User: A binder for this site on a BrnT family toxin from Gemmatimonadota has to satisfy the backbone of an exposed strand and cover greasy side chains bordered by charged loops. What does the starting design offer?

Target: MAILPDYFPDLEGFQWDAGNQAKNWDGHQVASGEIEQSFFNRPVIVAADRKHSRVEARHYLLGRSNEGRELTITFTIRGRLIRPIMARPMSRRERREYAQRKAVEAEGT

Starting binder: MRVAVLITEDMFALYPIPEGGEPPPEAREYAEELEREGKLLAAIELEASDSPLEALRLAFEAMRRVVEEYRRRRR

Expert: All structures and binding outcomes here are model predictions, not experimental findings. The binder's second strand pairs with the target's, with backbone hydrogen bonds from binder D10, F12 and L14 to target A48, V46 and V44. Its first helix lies against target R101 to A103, while its second covers target L11, F39, F40 and F75.

User: What happens with Y30W and S51R?

Expert: Computed binding goes up. In the first helix, tyrosine touches only target R101, whereas the broader tryptophan also reaches I45. Binder loop residue 51, previously without a steady partner, forms a salt bridge with target D10. Either could explain the gain, and this variant becomes the parent sequence.

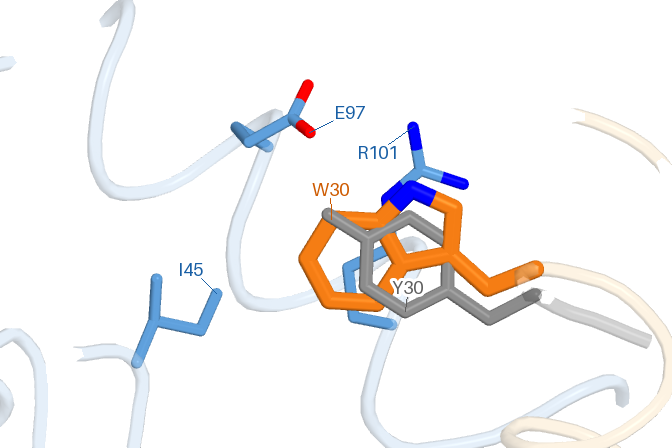
Y30W beside target I45, E97 and R101, with the old side chain gray, the new one orange and target residues blue. The close-ups each come from a single predicted structure, whose polar contacts are dashed; a bond that most other predictions lack is treated as absent in the text.

User: What about E19P, E26P, E29R and A55P?

Expert: They raise computed binding, and all four enter the parent sequence. Binder R29, unlike the glutamate, hydrogen-bonds to the backbone of target A103 and V104 and pairs with E105. Proline at 26 trades target R101 for V104. The other prolines add no contacts, though they may stiffen the binder. No single swap can take the credit.

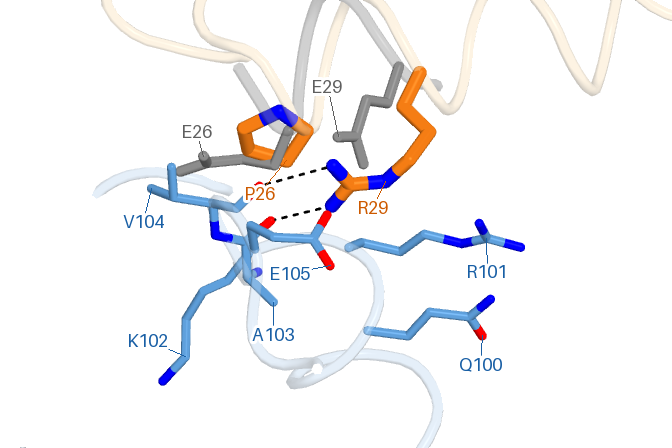
E26P and E29R with target Q100 to E105.

User: And P16I, E33R, L58V and R65K?

Expert: Computed binding goes down, so the parent sequence stays. Binder E33 has a salt bridge with target R101 that arginine cannot make, a plausible cost. Shortening binder L58 also loses target L4. Isoleucine at 16 keeps target R42, and lysine at 65 gives up only a faint touch on target I3.

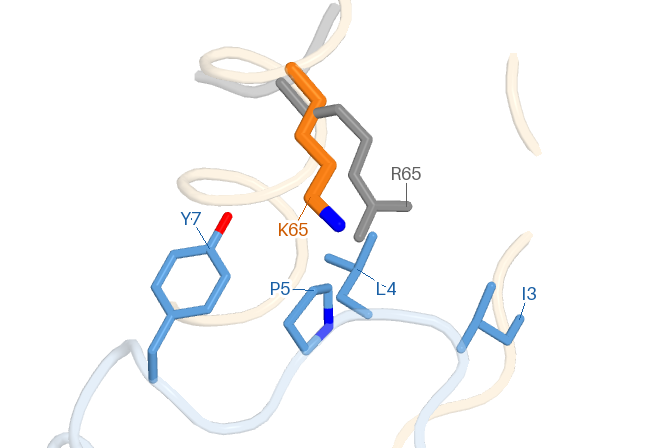
R65K near target I3, L4, P5 and Y7.

User: How do D10P, R51L, M63Q and R64L fare?

Expert: Computed binding falls sharply, with no reliable placement for the binder. Its D10 bonds to target A48 through the backbone, and proline, lacking an amide hydrogen and restricting the chain, may disrupt that pairing. The other three positions have little or no contact in the parent sequence, but cannot be excluded.

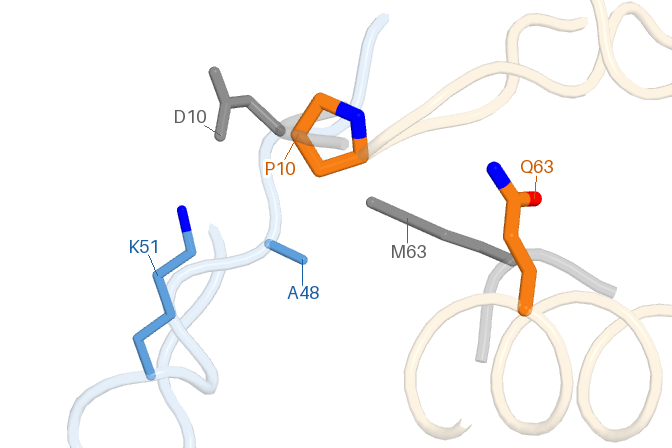
D10P and M63Q laid onto the earlier pose, with target A48 and K51.

User: What do F12E and P52L do?

Expert: They bring a large drop in computed binding and leave the complex uncertain. Binder F12 rests on target V46, and P52 on target F40. Glutamate would put a charge against nonpolar valine, while leucine could loosen the binder's loop.

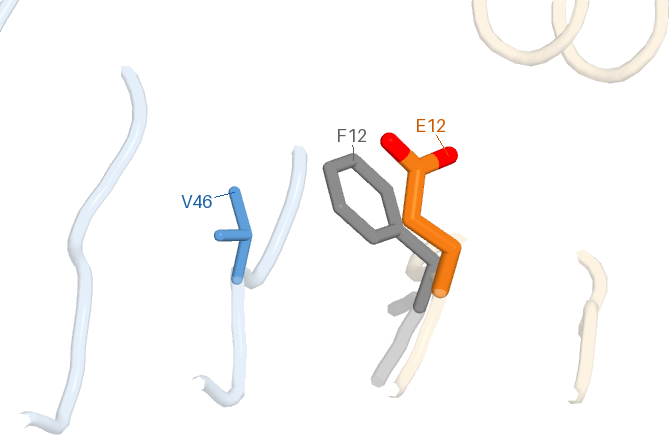
F12E laid onto the earlier pose, beside target V46.

User: Suppose the swaps are L14I, P25Y, W30D and R51Y?

Expert: Computed binding goes far down. Isoleucine preserves the strand contacts, and the tyrosines gain some, at 25 with target V104 and at 51 with target E12 and G13. Aspartate at 30 pairs with target R101 but abandons I45, while binder Y15 and E33 lose their bonds to R101. The new salt bridge seems a poor exchange for that network.

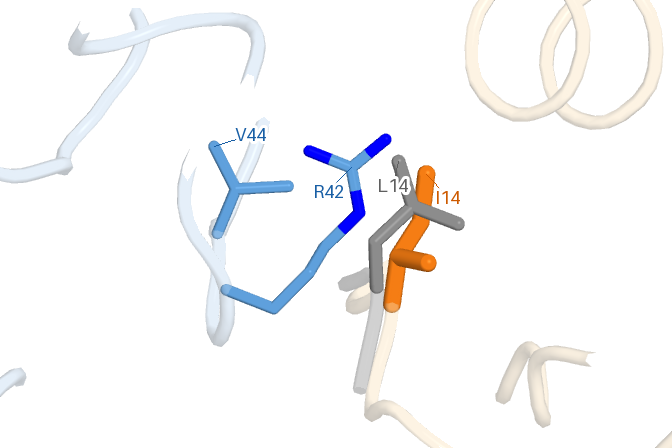
L14I against target R42 and V44.

User: What follows from P25V and L53E?

Expert: Lower computed binding. Binder L53, in the second helix, nestles among target L11, G13, F40 and I82, but glutamate only grazes L11 and F40. Position 25 just brushes target V104 either way, so lost hydrophobic packing at 53 is the likelier cause.

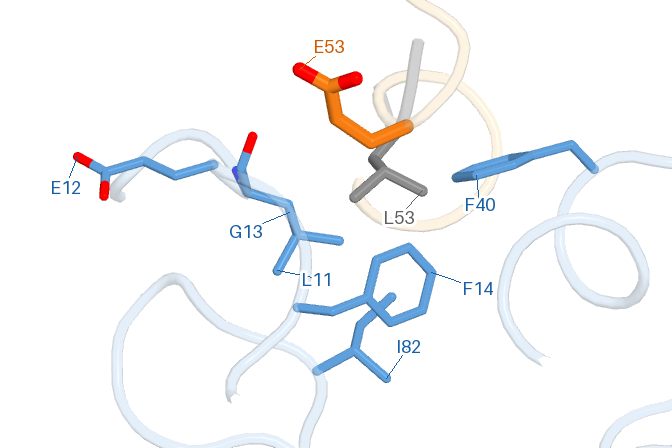
L53E among target L11 to F14, F40 and I82.

User: How about D10L, M11I, F12V and L14Y?

Expert: Computed binding drops steeply, and no dependable pose emerges. These binder residues line the target strand, contacting A48, A47, V46 and V44 respectively. Backbone bonds remain chemically possible, so the reshaped side chains may fit badly, though the culprit is unclear.

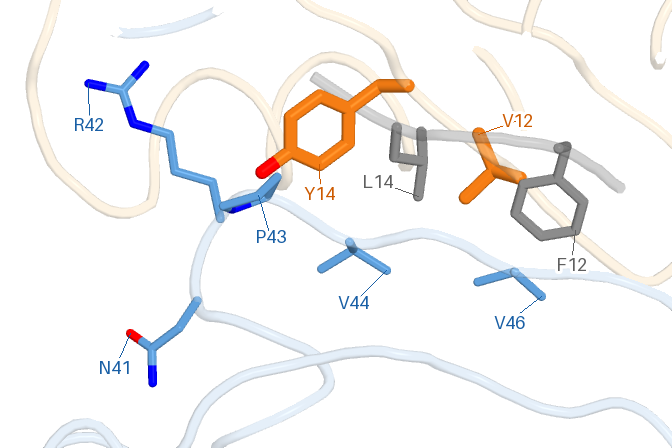
L14Y and F12V with target N41 to V44 and V46.

User: And F12Y with E47N?

Expert: Computed binding is much lower. Tyrosine keeps the backbone bond and packing with target V46, and binder position 47 has no steady contact either way. However, binder L14 loses packing on target V44, and binder F60 loses target V46 and F75. The added hydroxyl may unsettle this cluster, or E47N may affect the binder's fold.

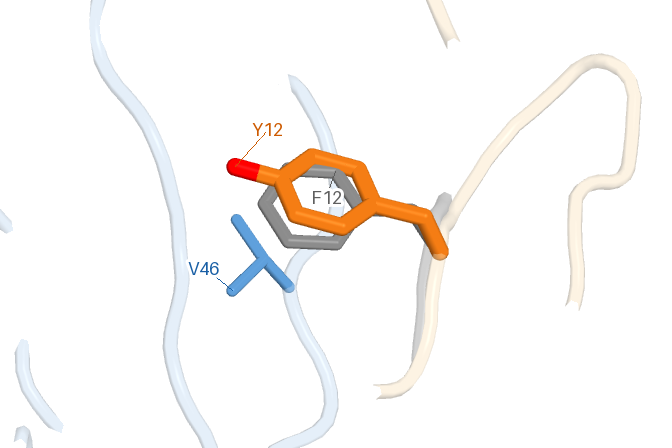
F12Y beside target V46.

User: What comes of D50P and R64A?

Expert: Computed binding rises, and the parent sequence takes both. Binder loop position 50 has no steady contact before or after, and alanine at 64 only skims target Y7 and F8, where arginine skimmed Y7. Elsewhere, binder A13, L56 and R57 gain packing on target I45, L11 and P9 respectively. The benefit looks indirect, perhaps from a firmer loop or a better seated helix.

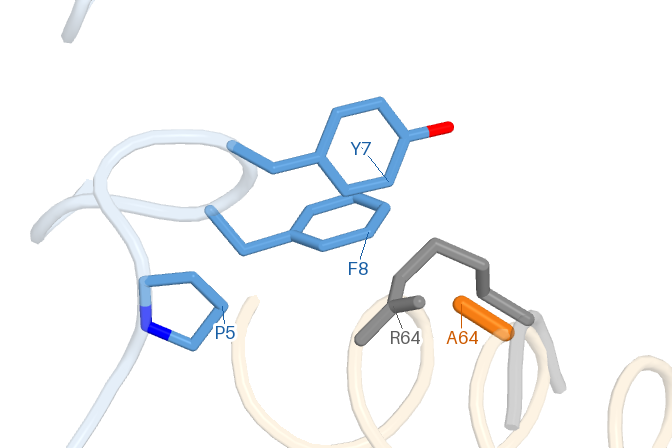
R64A near target P5, Y7 and F8.

User: What about V3F and F60L?

Expert: Computed binding holds about level, and the parent sequence is retained. Binder F60 touches target F8, V46, H59, F75 and I77, of which leucine keeps only I77. Phenylalanine at 3 newly reaches target R42, which might compensate, or the ring at 60 may matter less than its contacts suggest.

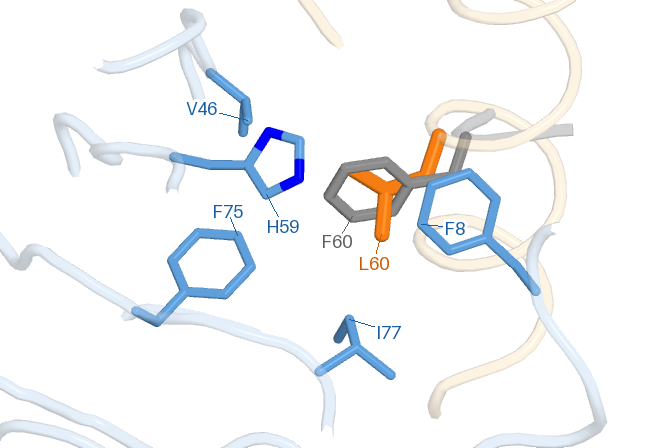
F60L among target F8, V46, H59, F75 and I77.

User: How does P26V with W30Y compare?

Expert: Down goes computed binding. Valine keeps the proline's contacts with target K102 and A103 and adds R101, but tyrosine loses target I45. Binder R29 also slips from target V104 and A106. This fits a role for tryptophan in bridging I45 and R101, without isolating it.

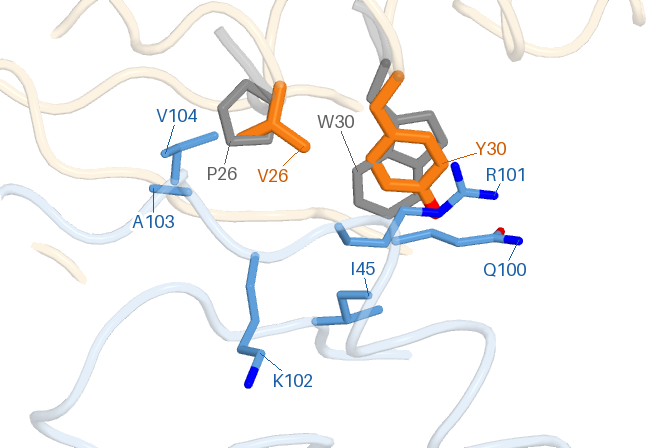
P26V and W30Y with target I45 and Q100 to V104.

User: What if the variant has R51Q, L53F, F60Y and M63L?

Expert: Computed binding declines. Glutamine forfeits the salt bridge with target D10, and tyrosine at 60 gains target L11 but loses V46, H59 and F75. Phenylalanine at 53 adds target E12 and F14, and leucine at 63 finds target L4. Those additions apparently fail to offset the losses.

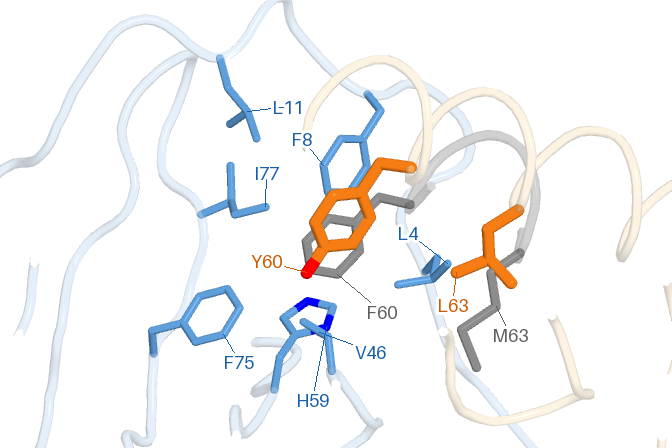
F60Y and M63L with target L4, F8, L11, V46, H59, F75 and I77.

User: And A13Q with L53R?

Expert: Computed binding plunges, and the binder's position becomes uncertain. Its small A13 sits against target I45, where glutamine may be too bulky. Arginine at 53 would bring charge to target L11, F40 and I82. As with glutamate earlier, a charge probably suits that patch poorly.

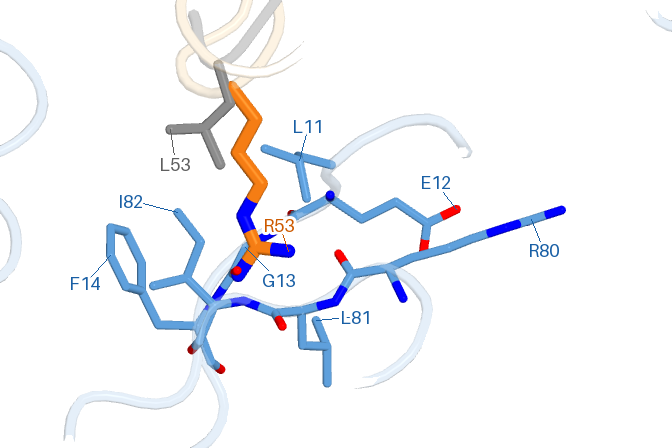
L53R laid onto the earlier pose, with target L11 to F14 and R80 to I82.

User: What do P26F, E61H, A64G and R71P give?

Expert: A large decrease in computed binding. Phenylalanine shifts from target A103 toward R101, and binder R29 loses its hold on target A103, V104 and A106. Histidine gains packing on target Y7 and F8, and removing binder R71 relieves a like-charge approach to target R50. Yet glycine and proline both tend to destabilize helices, so either binder helix could be responsible.

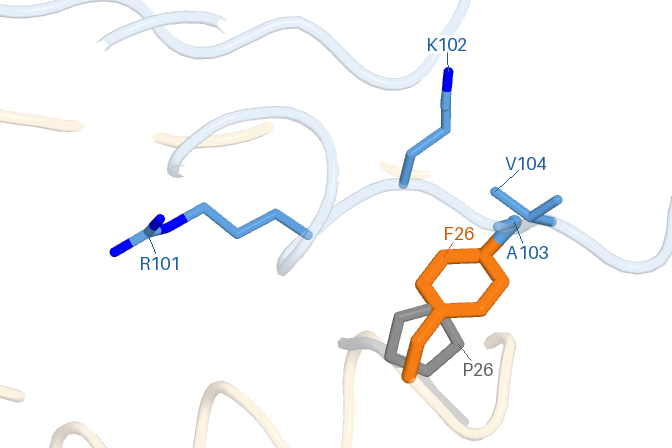
P26F beside target R101 to V104.

User: How do F12V, R29S, F60I and R71V turn out?

Expert: Computed binding sinks a long way, without a trustworthy pose. Both binder rings that cover target V46 are removed, and serine is probably too short to reach the target backbone as R29 does. Losing the repulsion between binder R71 and target R50 offers no rescue.

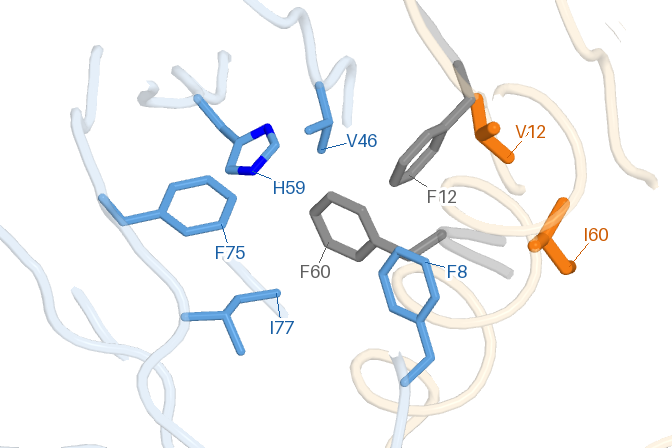
F60I and F12V laid onto the earlier pose, with target F8, V46, H59, F75 and I77.

User: What about R51Y and R57V?

Expert: These lower computed binding. Both arginines form salt bridges with target D10, and binder R57 also lies along target P9 and L11. Neither replacement keeps a steady contact, suggesting that this acidic loop favors long, positive side chains.

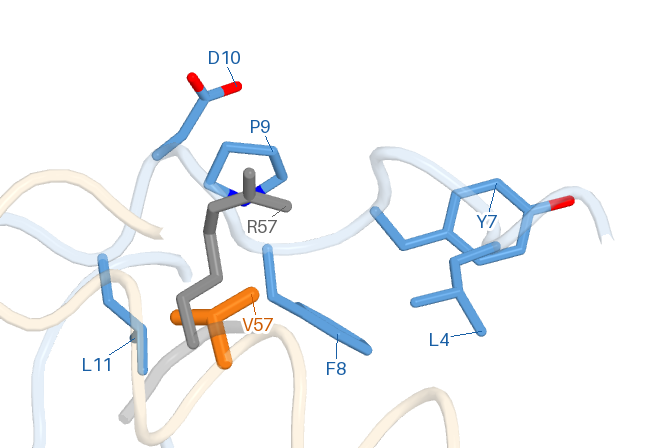
R57V near target L4 and Y7 to L11.

User: And F60L with E68R?

Expert: Computed binding is essentially unchanged, so neither is kept. Leucine retains target F8 and I77 but loses V46, H59 and F75, while arginine gains a salt bridge with target D6. Again leucine is tolerated at 60, though again alongside a possible compensation.

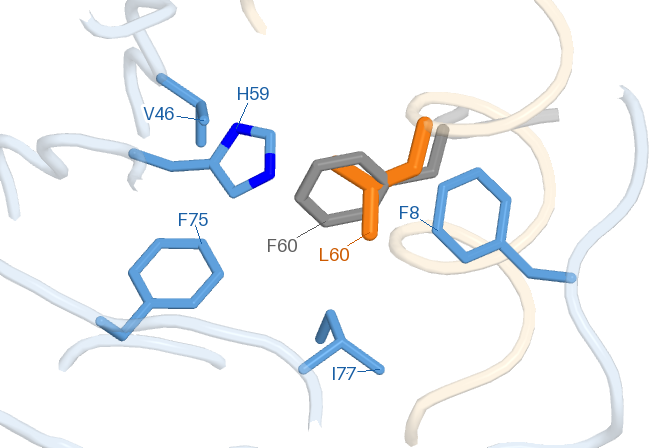
F60L with target F8, V46, H59, F75 and I77.

User: Which design comes out best, and what does this target want?

Expert: The best carries E19P, E26P, E29R, Y30W, D50P, S51R, A55P and R64A. Its computed binding is far above the start, with a confidently predicted interface.

Final binder: MRVAVLITEDMFALYPIPPGGEPPPPARRWAEELEREGKLLAAIELEASPRPLEPLRLAFEAMARVVEEYRRRRR

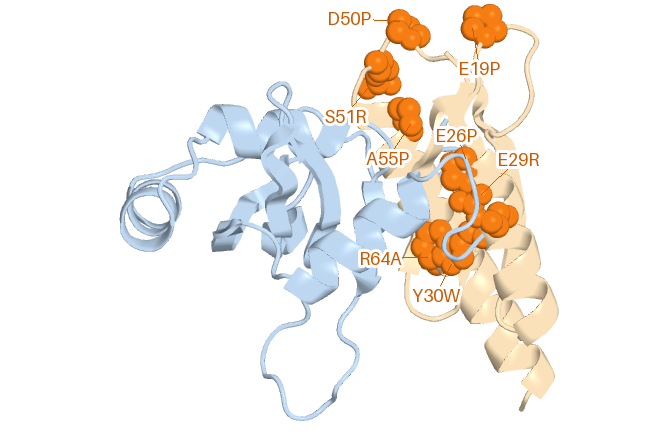
The final complex, with the target pale blue, the binder pale orange and side chains that differ from the start as orange spheres.

The predictions favor an intact binder strand from D10 to L14, paired with target V44 to A48, with phenylalanine at 12 and a small residue at 13. In the second helix, they favor leucine at 53 against target L11, F40 and I82, and phenylalanine, or possibly leucine, at 60 near target F8 and I77.

Around that core, they favor binder W30 spanning target I45 and R101, binder E33 pairing with R101, and binder P26 and R29 along the target loop from K102 to A106. Arginines at binder 51 and 57 complement target D10.

They disfavor charge on the hydrophobic patches, reshaping the paired strand, and adding contacts at the expense of these networks. Because every variant combines swaps, each preference remains an inference.